# Reviewing a minibinder against the toxin RelE

A tyrosine on a strand of the addiction module toxin RelE, from Nitrospiraceae, sits where basic side chains meet a hydrophobic patch. This is the site occupied by a 72-residue minibinder. All structures here are predictions, and every change in binding is computed from them rather than measured.

Target sequence: MGYHHSMKERYFTVIETEYYLGKARKILSEQQRDEVVTIVAQKPESGEMMQGTGGVYKFRYASQEGKGKRGGARIIHLPLVSRGKVYLLDMFEKNDKVNVTKAERNEMAQIVRVMKGRGT

Starting binder: MEEIIEEALALFKVLGGNLSYFRFRVNNPNPKGPFDYPYAILDLYKDKDKISYRIKVYNDDDEEEEEVEVVQ

Computed backbone of the complex, before any changes:
């Protein structure tokens, strides 16, 4: 993509939630946690939007410290681009969870509605 | 910072269910504007009908602590 609205030199603020922190501590090294933060700080819409959520994205982060070799971890995040923020909502190792259920996607959609309805 | 606190409170109500505690780690890799610390920890606490929070902000490994209570 060649469009330049994202060419400003600033990075997004990244907020790690309790669910994300609990899993990241077990799955990622400190260096890898910092790397994930940098990835989403620079590219808040990394990966693919999850269907039915209205704005939650999923991307695959390759982790050598993961039990599943090359599958790595899936990072679940909510960019709030107009507010300059990205929330890290959750993560899964490939071997622990292959897909997010429809019920989980509906919960994410509720999060999106609440977050986008706040004071912007 | 107020916007992040408001967002965190909203998330806690949706994500937290019956949880009495919820932590957020705030990372500012390029700190500009009203919240200009590189890193902060925001802890939300729920006790009956009362929600409170504590913010610890860090600047180059220095530790500073601010504690604020929010009425439910």
């Amino acid at each position: 993509m060649g469009y330049h609205h994202s060419m400003k030199e600033r990075y997004f603020t990244v907020i790690e939630t309790e669910y994300y922190l609990g899993k990241a501590r077990k799955i990622l090294s400190e260096q890898q946690r910092d790397e994930v933060v940098t990835i989403v700080a620079q590219k808040p819409e990394s990966g693919e939007m999850m269907q039915g959520t209205g704005g939650v994205y999923k991307f695959r982060y390759a982790s050598q410290e993961g039990k599943g070799k090359r599958g790595g971890a899936r990072i679940i995040h909510l960019p709030l681009v107009s507010r300059g923020k990205v929330y890290l909502l959750d993560m899964f190792e490939k071997n622990d969870k292959v897909n997010v259920t429809k019920a989980e996607r509906n919960e994410m959609a509720q999060i999106v509605r609440v977050m986008k309805g706040r004071g912007t | 910072m107020e916007e992040i606190i408001e967002e965190a409170l909203a998330l806690f109500k949706v994500l937290g269910g019956n949880l009495s505690y919820f932590r957020f780690r705030v990372n500012n890799p390029n700190p500009k504007g009203p919240f200009d610390y590189p890193y902060a920890i925001l802890d939300l606490y729920k006790d009956k009908d009362k929600i409170s929070y504590r913010i610890k902000v860090y600047n180059d490994d220095d530790e500073e602590e601010e504690e604020v209570e929010v009425v439910q």

That tyrosine is target Y87. The binder's first helix lies against it, while its first strand pairs with the target backbone at V14, E16 and E18. Each variant makes substitutions in the template, the best binder so far, which is initially the starting design.

## F22Q and N27K

On the first strand, binder F22 rests against target T17, E18 and Y19. Binder N27 hydrogen-bonds to target V14 and E16 and touches V37. With both replaced, predicted binding is reduced.

Q22 only grazes target E18. K27 keeps the backbone pairing and forms salt bridges with target E16 and D34, but these apparently cannot make up for the lost aromatic packing and asparagine hydrogen bonds.

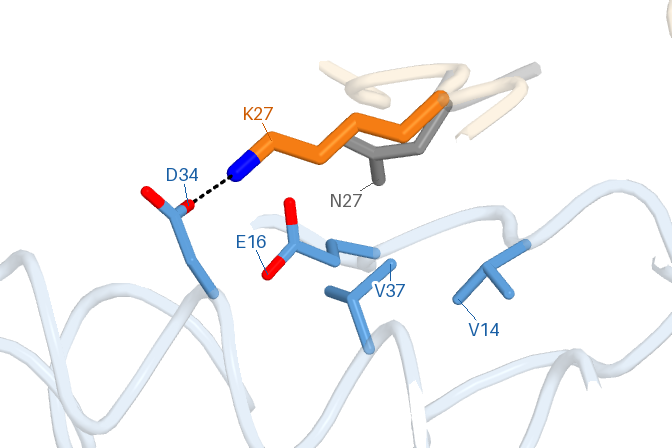
N27K is shown with the old side chain gray, the new one orange, and target V14, E16, D34 and V37 blue. Dashes in these pictures mark polar contacts in a single prediction; a bond that most other predictions lack is treated as absent in the text.

## L15M

Binder L15, in the first helix, touches target Y19 and I111 and hydrogen-bonds to Y19 through its backbone. The methionine variant is predicted to bind more tightly and becomes the template.

M15 keeps those contacts and also reaches target L89. Its longer, flexible side chain probably fits this hydrophobic patch better.

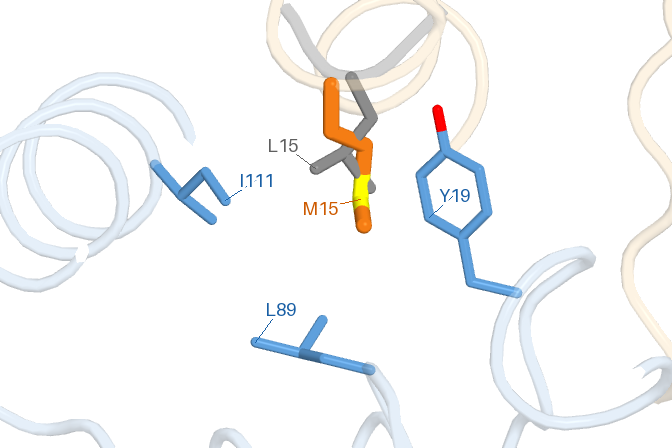
L15M is shown with target Y19, L89 and I111.

## M15V and R25W

Binder M15 contacts target Y19, L89 and I111. On the strand, R25 pairs with the backbone of target E16, forms a salt bridge with its side chain and touches L21. This variant ranks far lower.

The binder sits differently: V15 loses hold of the target, and W25 pairs with target V14 instead. Valine may be too short, or tryptophan may pull the strand out of register.

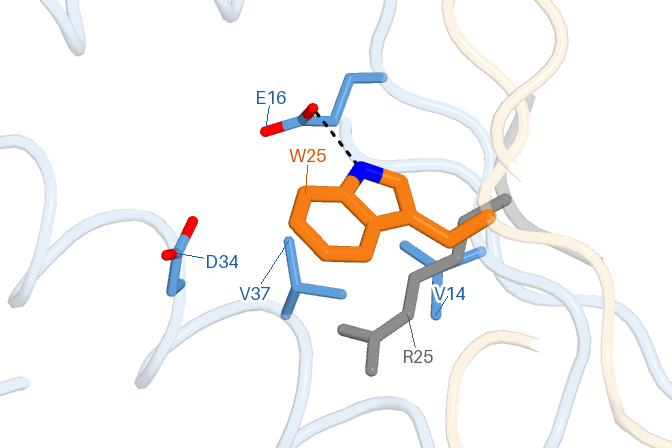
R25W is shown with target V14, E16, D34 and V37, the old binder overlaid on the new pose.

## E7R and N28R

Binder E7, in the first helix, forms salt bridges with target R83 and K85, hydrogen-bonds to Y87 and touches M115. The backbone of loop residue N28 bonds to target R10. The predicted effect is strongly negative.

The binder can no longer be placed reliably. Repulsion between R7 and the target's basic residues is a plausible cause, though N28R may contribute.

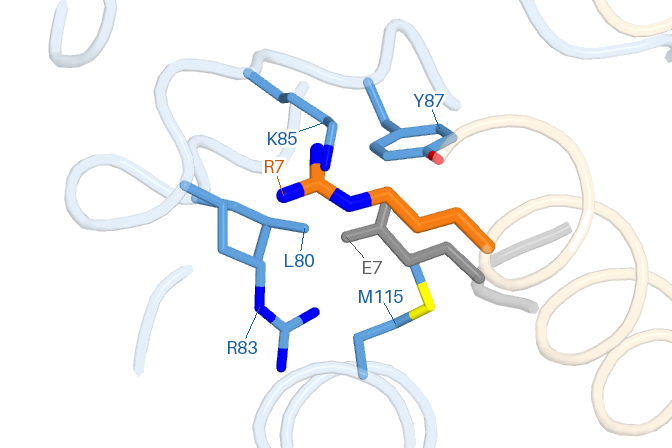
E7R is overlaid on the earlier design's pose, with target L80, R83, K85, Y87 and M115.

## E7R and R25N

Binder E7, the partner of target R83 and K85, again becomes arginine, while asparagine replaces R25, the partner of target E16. Predicted binding is greatly reduced.

Again no dependable arrangement emerges. The shared charge reversal is the likeliest explanation, although it is never tested alone.

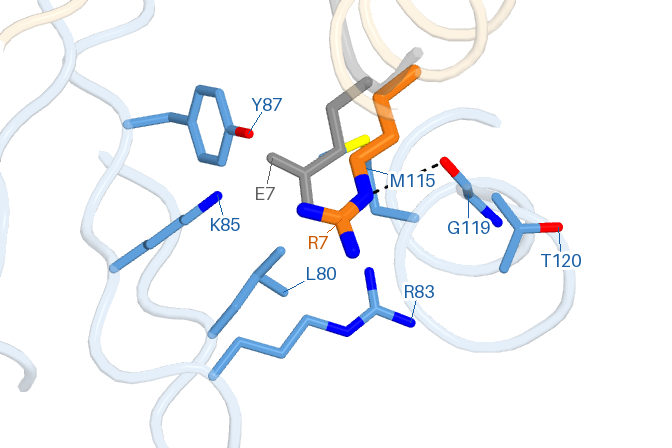
E7R is shown among target residues including R83, K85, Y87 and M115.

## A8V and F24I

Binder A8, in the helix, only brushes target Y87, whereas strand residue F24 lies against target I15, T17 and Y87. The pair is computed to be highly unfavorable.

V8 remains at the margin, and I24 retains only target I15. The binder shifts, separating M15 from target Y19. Isoleucine probably cannot span the surface that the ring covers, though added bulk at position 8 could also disturb the helix.

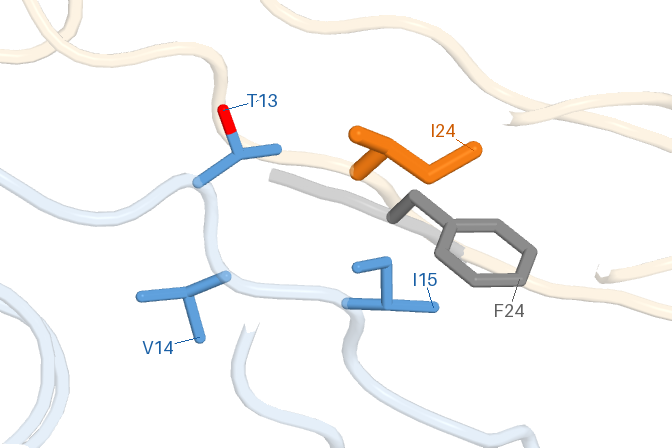
F24I is shown with target T13, V14 and I15, the old binder overlaid on the new pose.

## N27F

Binder N27 hydrogen-bonds to the backbone of target V14 through both its backbone and its side chain, and also bonds to E16. With phenylalanine here, the design is predicted to bind much more weakly.

F27 meets target Y11, V37 and A41, but those hydrogen bonds disappear. The binder moves, and E3 loses its salt bridge with target K85. Asparagine's polar contacts seem to position the strand in a way that hydrophobic contact cannot.

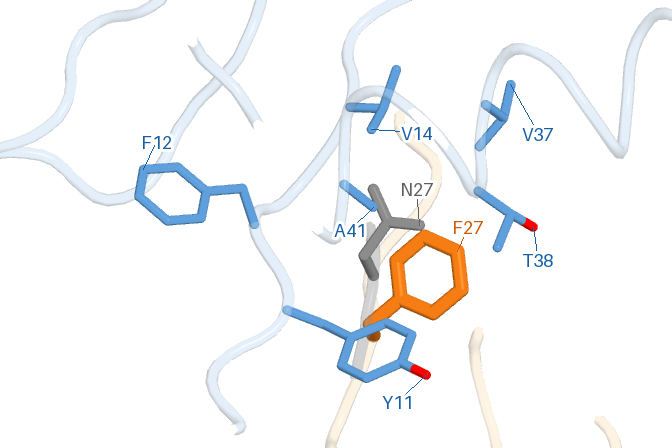
N27F is shown with target Y11, V14, V37 and A41, the old binder overlaid on the new pose.

## R25M, F35E and V57R

Binder R25 contacts target E16 and L21 and lies near the like-charged R33. F35, in a loop, and V57, on the third strand, have no consistent target partner. Predicted binding is essentially unchanged, so the template stays.

M25 keeps the backbone pairing and the contact with target L21, while E35 and R57 remain uninvolved. The salt bridge looks dispensable, perhaps because removing the charge also relieves repulsion from target R33.

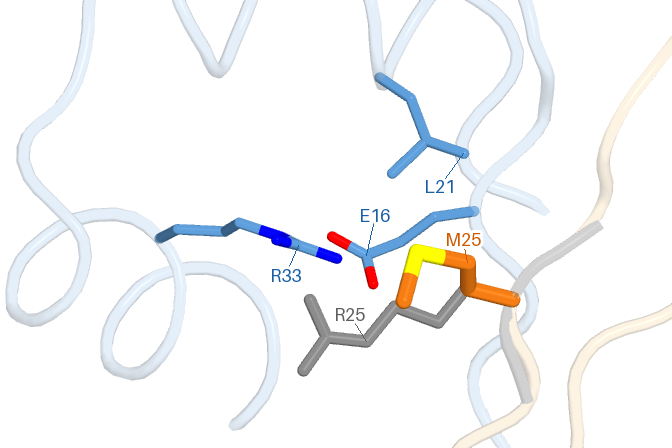
R25M is shown with target E16, L21 and R33.

## E7Y and F24D

Binder E7 engages target R83, K85 and Y87, and F24 covers target I15, T17 and Y87. The variant ranks far below the template.

Its placement is too uncertain to assign contacts. Either substitution could be responsible: one removes an acid from a basic patch, and the other puts an acid against a largely nonpolar surface.

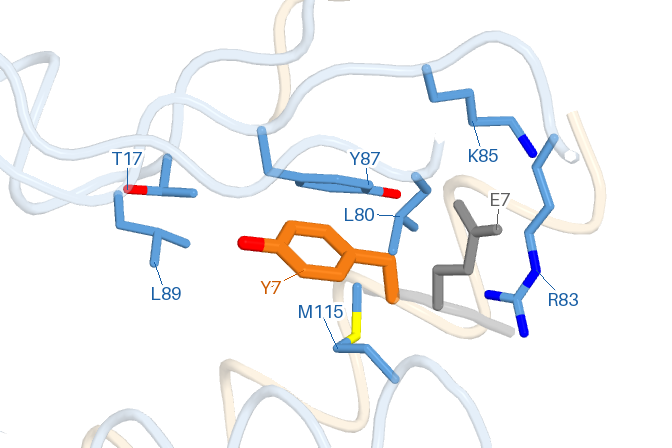
E7Y is overlaid on the earlier design's pose, with target residues including R83, K85, Y87 and M115.

## V14A and F35L

In the template, binder V14 sits in the helix against target Q110, I111 and V114, while F35 makes no lasting contact. These substitutions sharply reduce predicted binding.

A14 reaches only target V114, L35 finds no partner, and binder M15 and R23 lose hydrogen bonds to target Y19 and E18, respectively. The smaller alanine probably seats the helix less well, though F35L cannot be excluded.

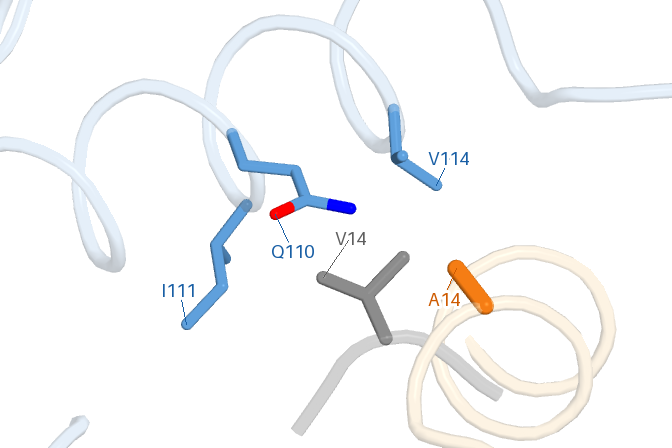
Binder V14A is shown with target Q110, I111 and V114.

## M15F

Phenylalanine replaces binder M15, which lies among target Y19, L89 and I111. The predicted effect is negative.

F15 meets target Q110, I111 and V114, giving up Y19 and L89, and binder V14 loses contact with target I111. The rigid ring seems unable to fit where methionine does and takes over its neighbor's surface instead.

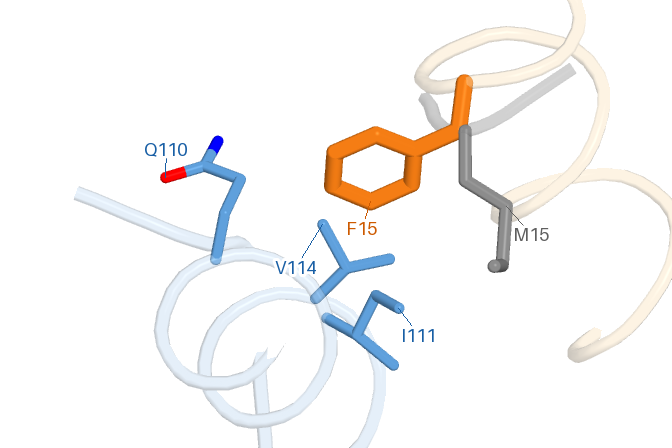
M15F is shown with target Q110, I111 and V114, the old binder overlaid on the new pose.

## F35I

Binder F35, without a regular target partner in the template, becomes isoleucine. Predicted binding is about the same, and the substitution is not kept.

I35 likewise forms no persistent contact, which suggests that the ring matters little in this template.

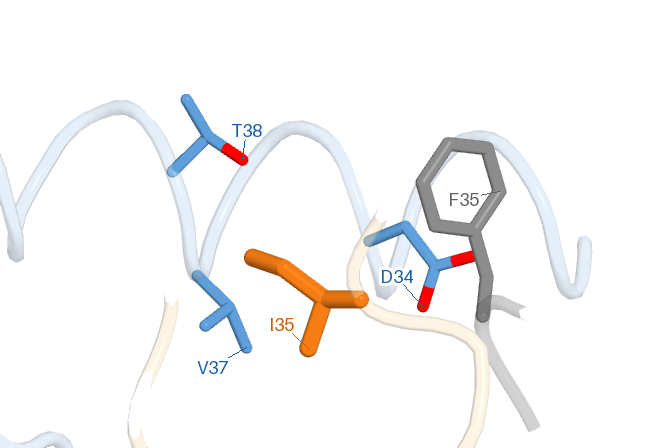
F35I is shown with target D34, V37 and T38.

## D36P and E65I

Neither binder D36, in a loop, nor E65, on the fourth strand, consistently touches the target. Predicted binding is improved, and both substitutions join L15M in the template.

The new residues also stay off the interface, and binder V14 loses contact with target V114, so the contacts do not explain the gain. Proline may stiffen the loop, or isoleucine may suit the strand.

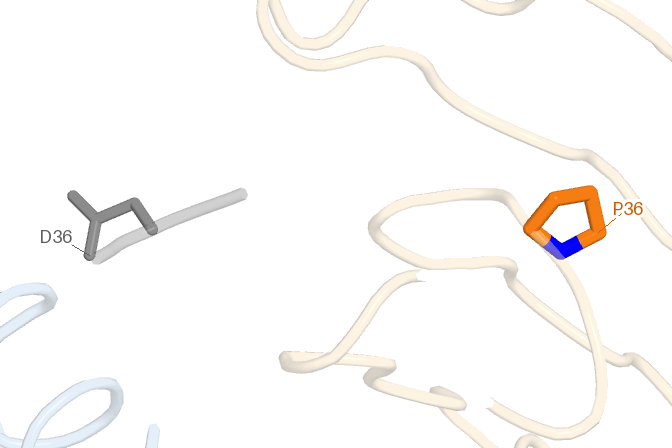
D36P is shown with the old binder overlaid on the new pose and no target residue near enough to draw.

## M15G and P29K

Binder M15 lies against the hydrophobic patch beside target Y19. Loop residue P29 has no stable target contact in this template. The combination is computed to be strongly unfavorable.

G15 keeps only its backbone hydrogen bond, and binder L11 and L19 lose target Y87 and Y19, respectively. K29 gains target Y11, V37 and A41, plus a salt bridge with D34. Losing methionine's packing, along with glycine's tendency to loosen helices, probably outweighs those additions.

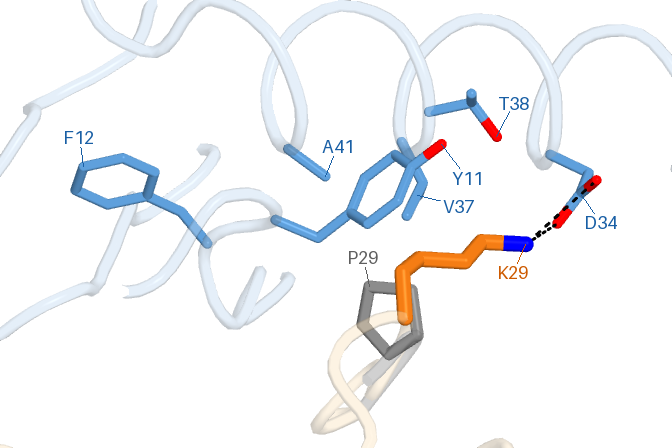
P29K is shown with target Y11, F12, D34, V37, T38 and A41.

## I5V and F24Y

Binder I5, in the helix, lies outside the interface, while F24 contacts target I15, T17 and Y87. The variant ranks about level with the template and is not carried forward.

Y24 touches the same residues, suggesting that this surface accepts an aromatic ring with or without a hydroxyl.

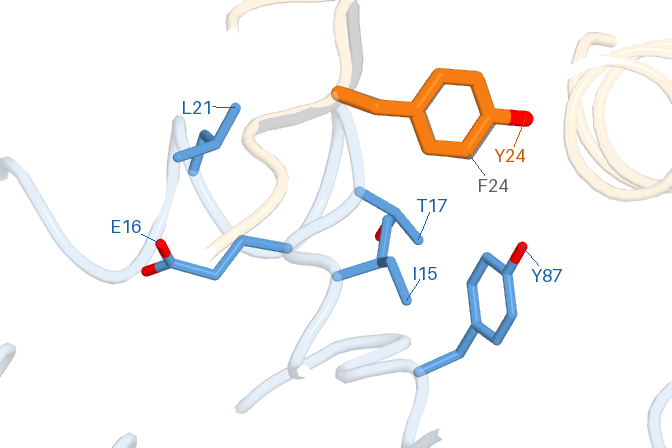
F24Y is shown with target I15, E16, T17, L21 and Y87.

## I5V, R23E and P29I

Binder R23, on the first strand, bonds through its backbone to target E18 and touches L21. I5 and P29 have no lasting target partners. This variant is predicted to bind more tightly, and all three substitutions are kept.

E23 preserves the backbone bonds but loses target L21, while V5 and I29 stay clear of the target. Elsewhere, binder L11 and V14 gain target I111 and V114, respectively, and N28 bonds to the backbone of target F12. The helix and loop may settle better, but no single substitution can be credited.

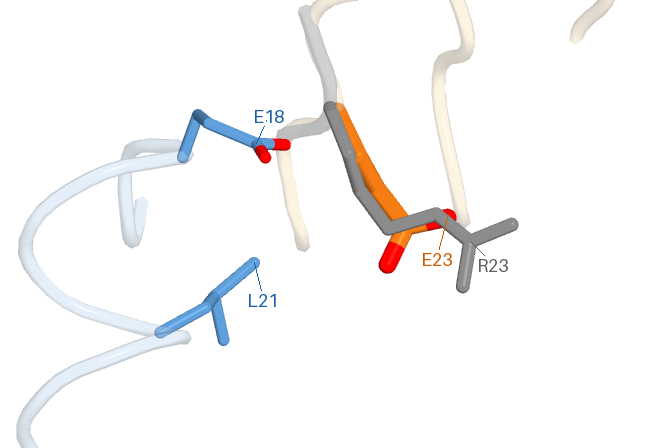
R23E is shown with target E18 and L21.

## The design with I5V, L15M, R23E, P29I, D36P and E65I

This last template is the best design overall. It ranks far higher than the start, and its interface is predicted with confidence.

Final binder: MEEIVEEALALFKVMGGNLSYFEFRVNNINPKGPFPYPYAILDLYKDKDKISYRIKVYNDDDEEIEEVEVVQ

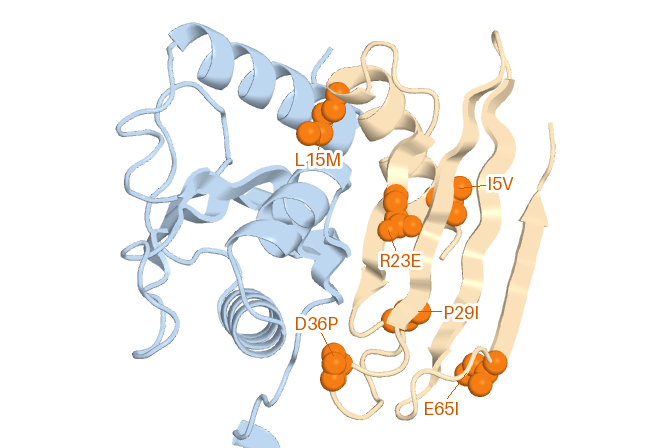
The final complex is shown with the target pale blue, the binder pale orange and the side chains that differ from the start as orange spheres.

## What RelE wants from a binder

On the binder's helix, the predictions favor glutamate at position 7, facing target R83, K85 and Y87, with E3 alongside. Binder L11, V14 and M15 supply hydrophobic contact around target I111. Methionine at 15 is the only improvement isolated by a single substitution, although its contact with target L89 does not persist in the final design.

On the strand, they favor intact backbone pairing with target V14, E16 and E18, supported by binder F22, phenylalanine or tyrosine at 24, and asparagine at 27. Positions 23 and 25 tolerate some changes of charge when that pairing holds. In the final design, binder N28 and F35 extend the interface to target Y11, but their contribution is untested there.

The predictions argue against a very small or aromatic residue at binder position 15 and against phenylalanine at 27. Combined substitutions also warn against removing the acid at 7, shrinking 14, losing the rings at 22 and 24, or placing tryptophan at 25. New side-chain contacts are not expected to help when they displace the helix or break the strand's register.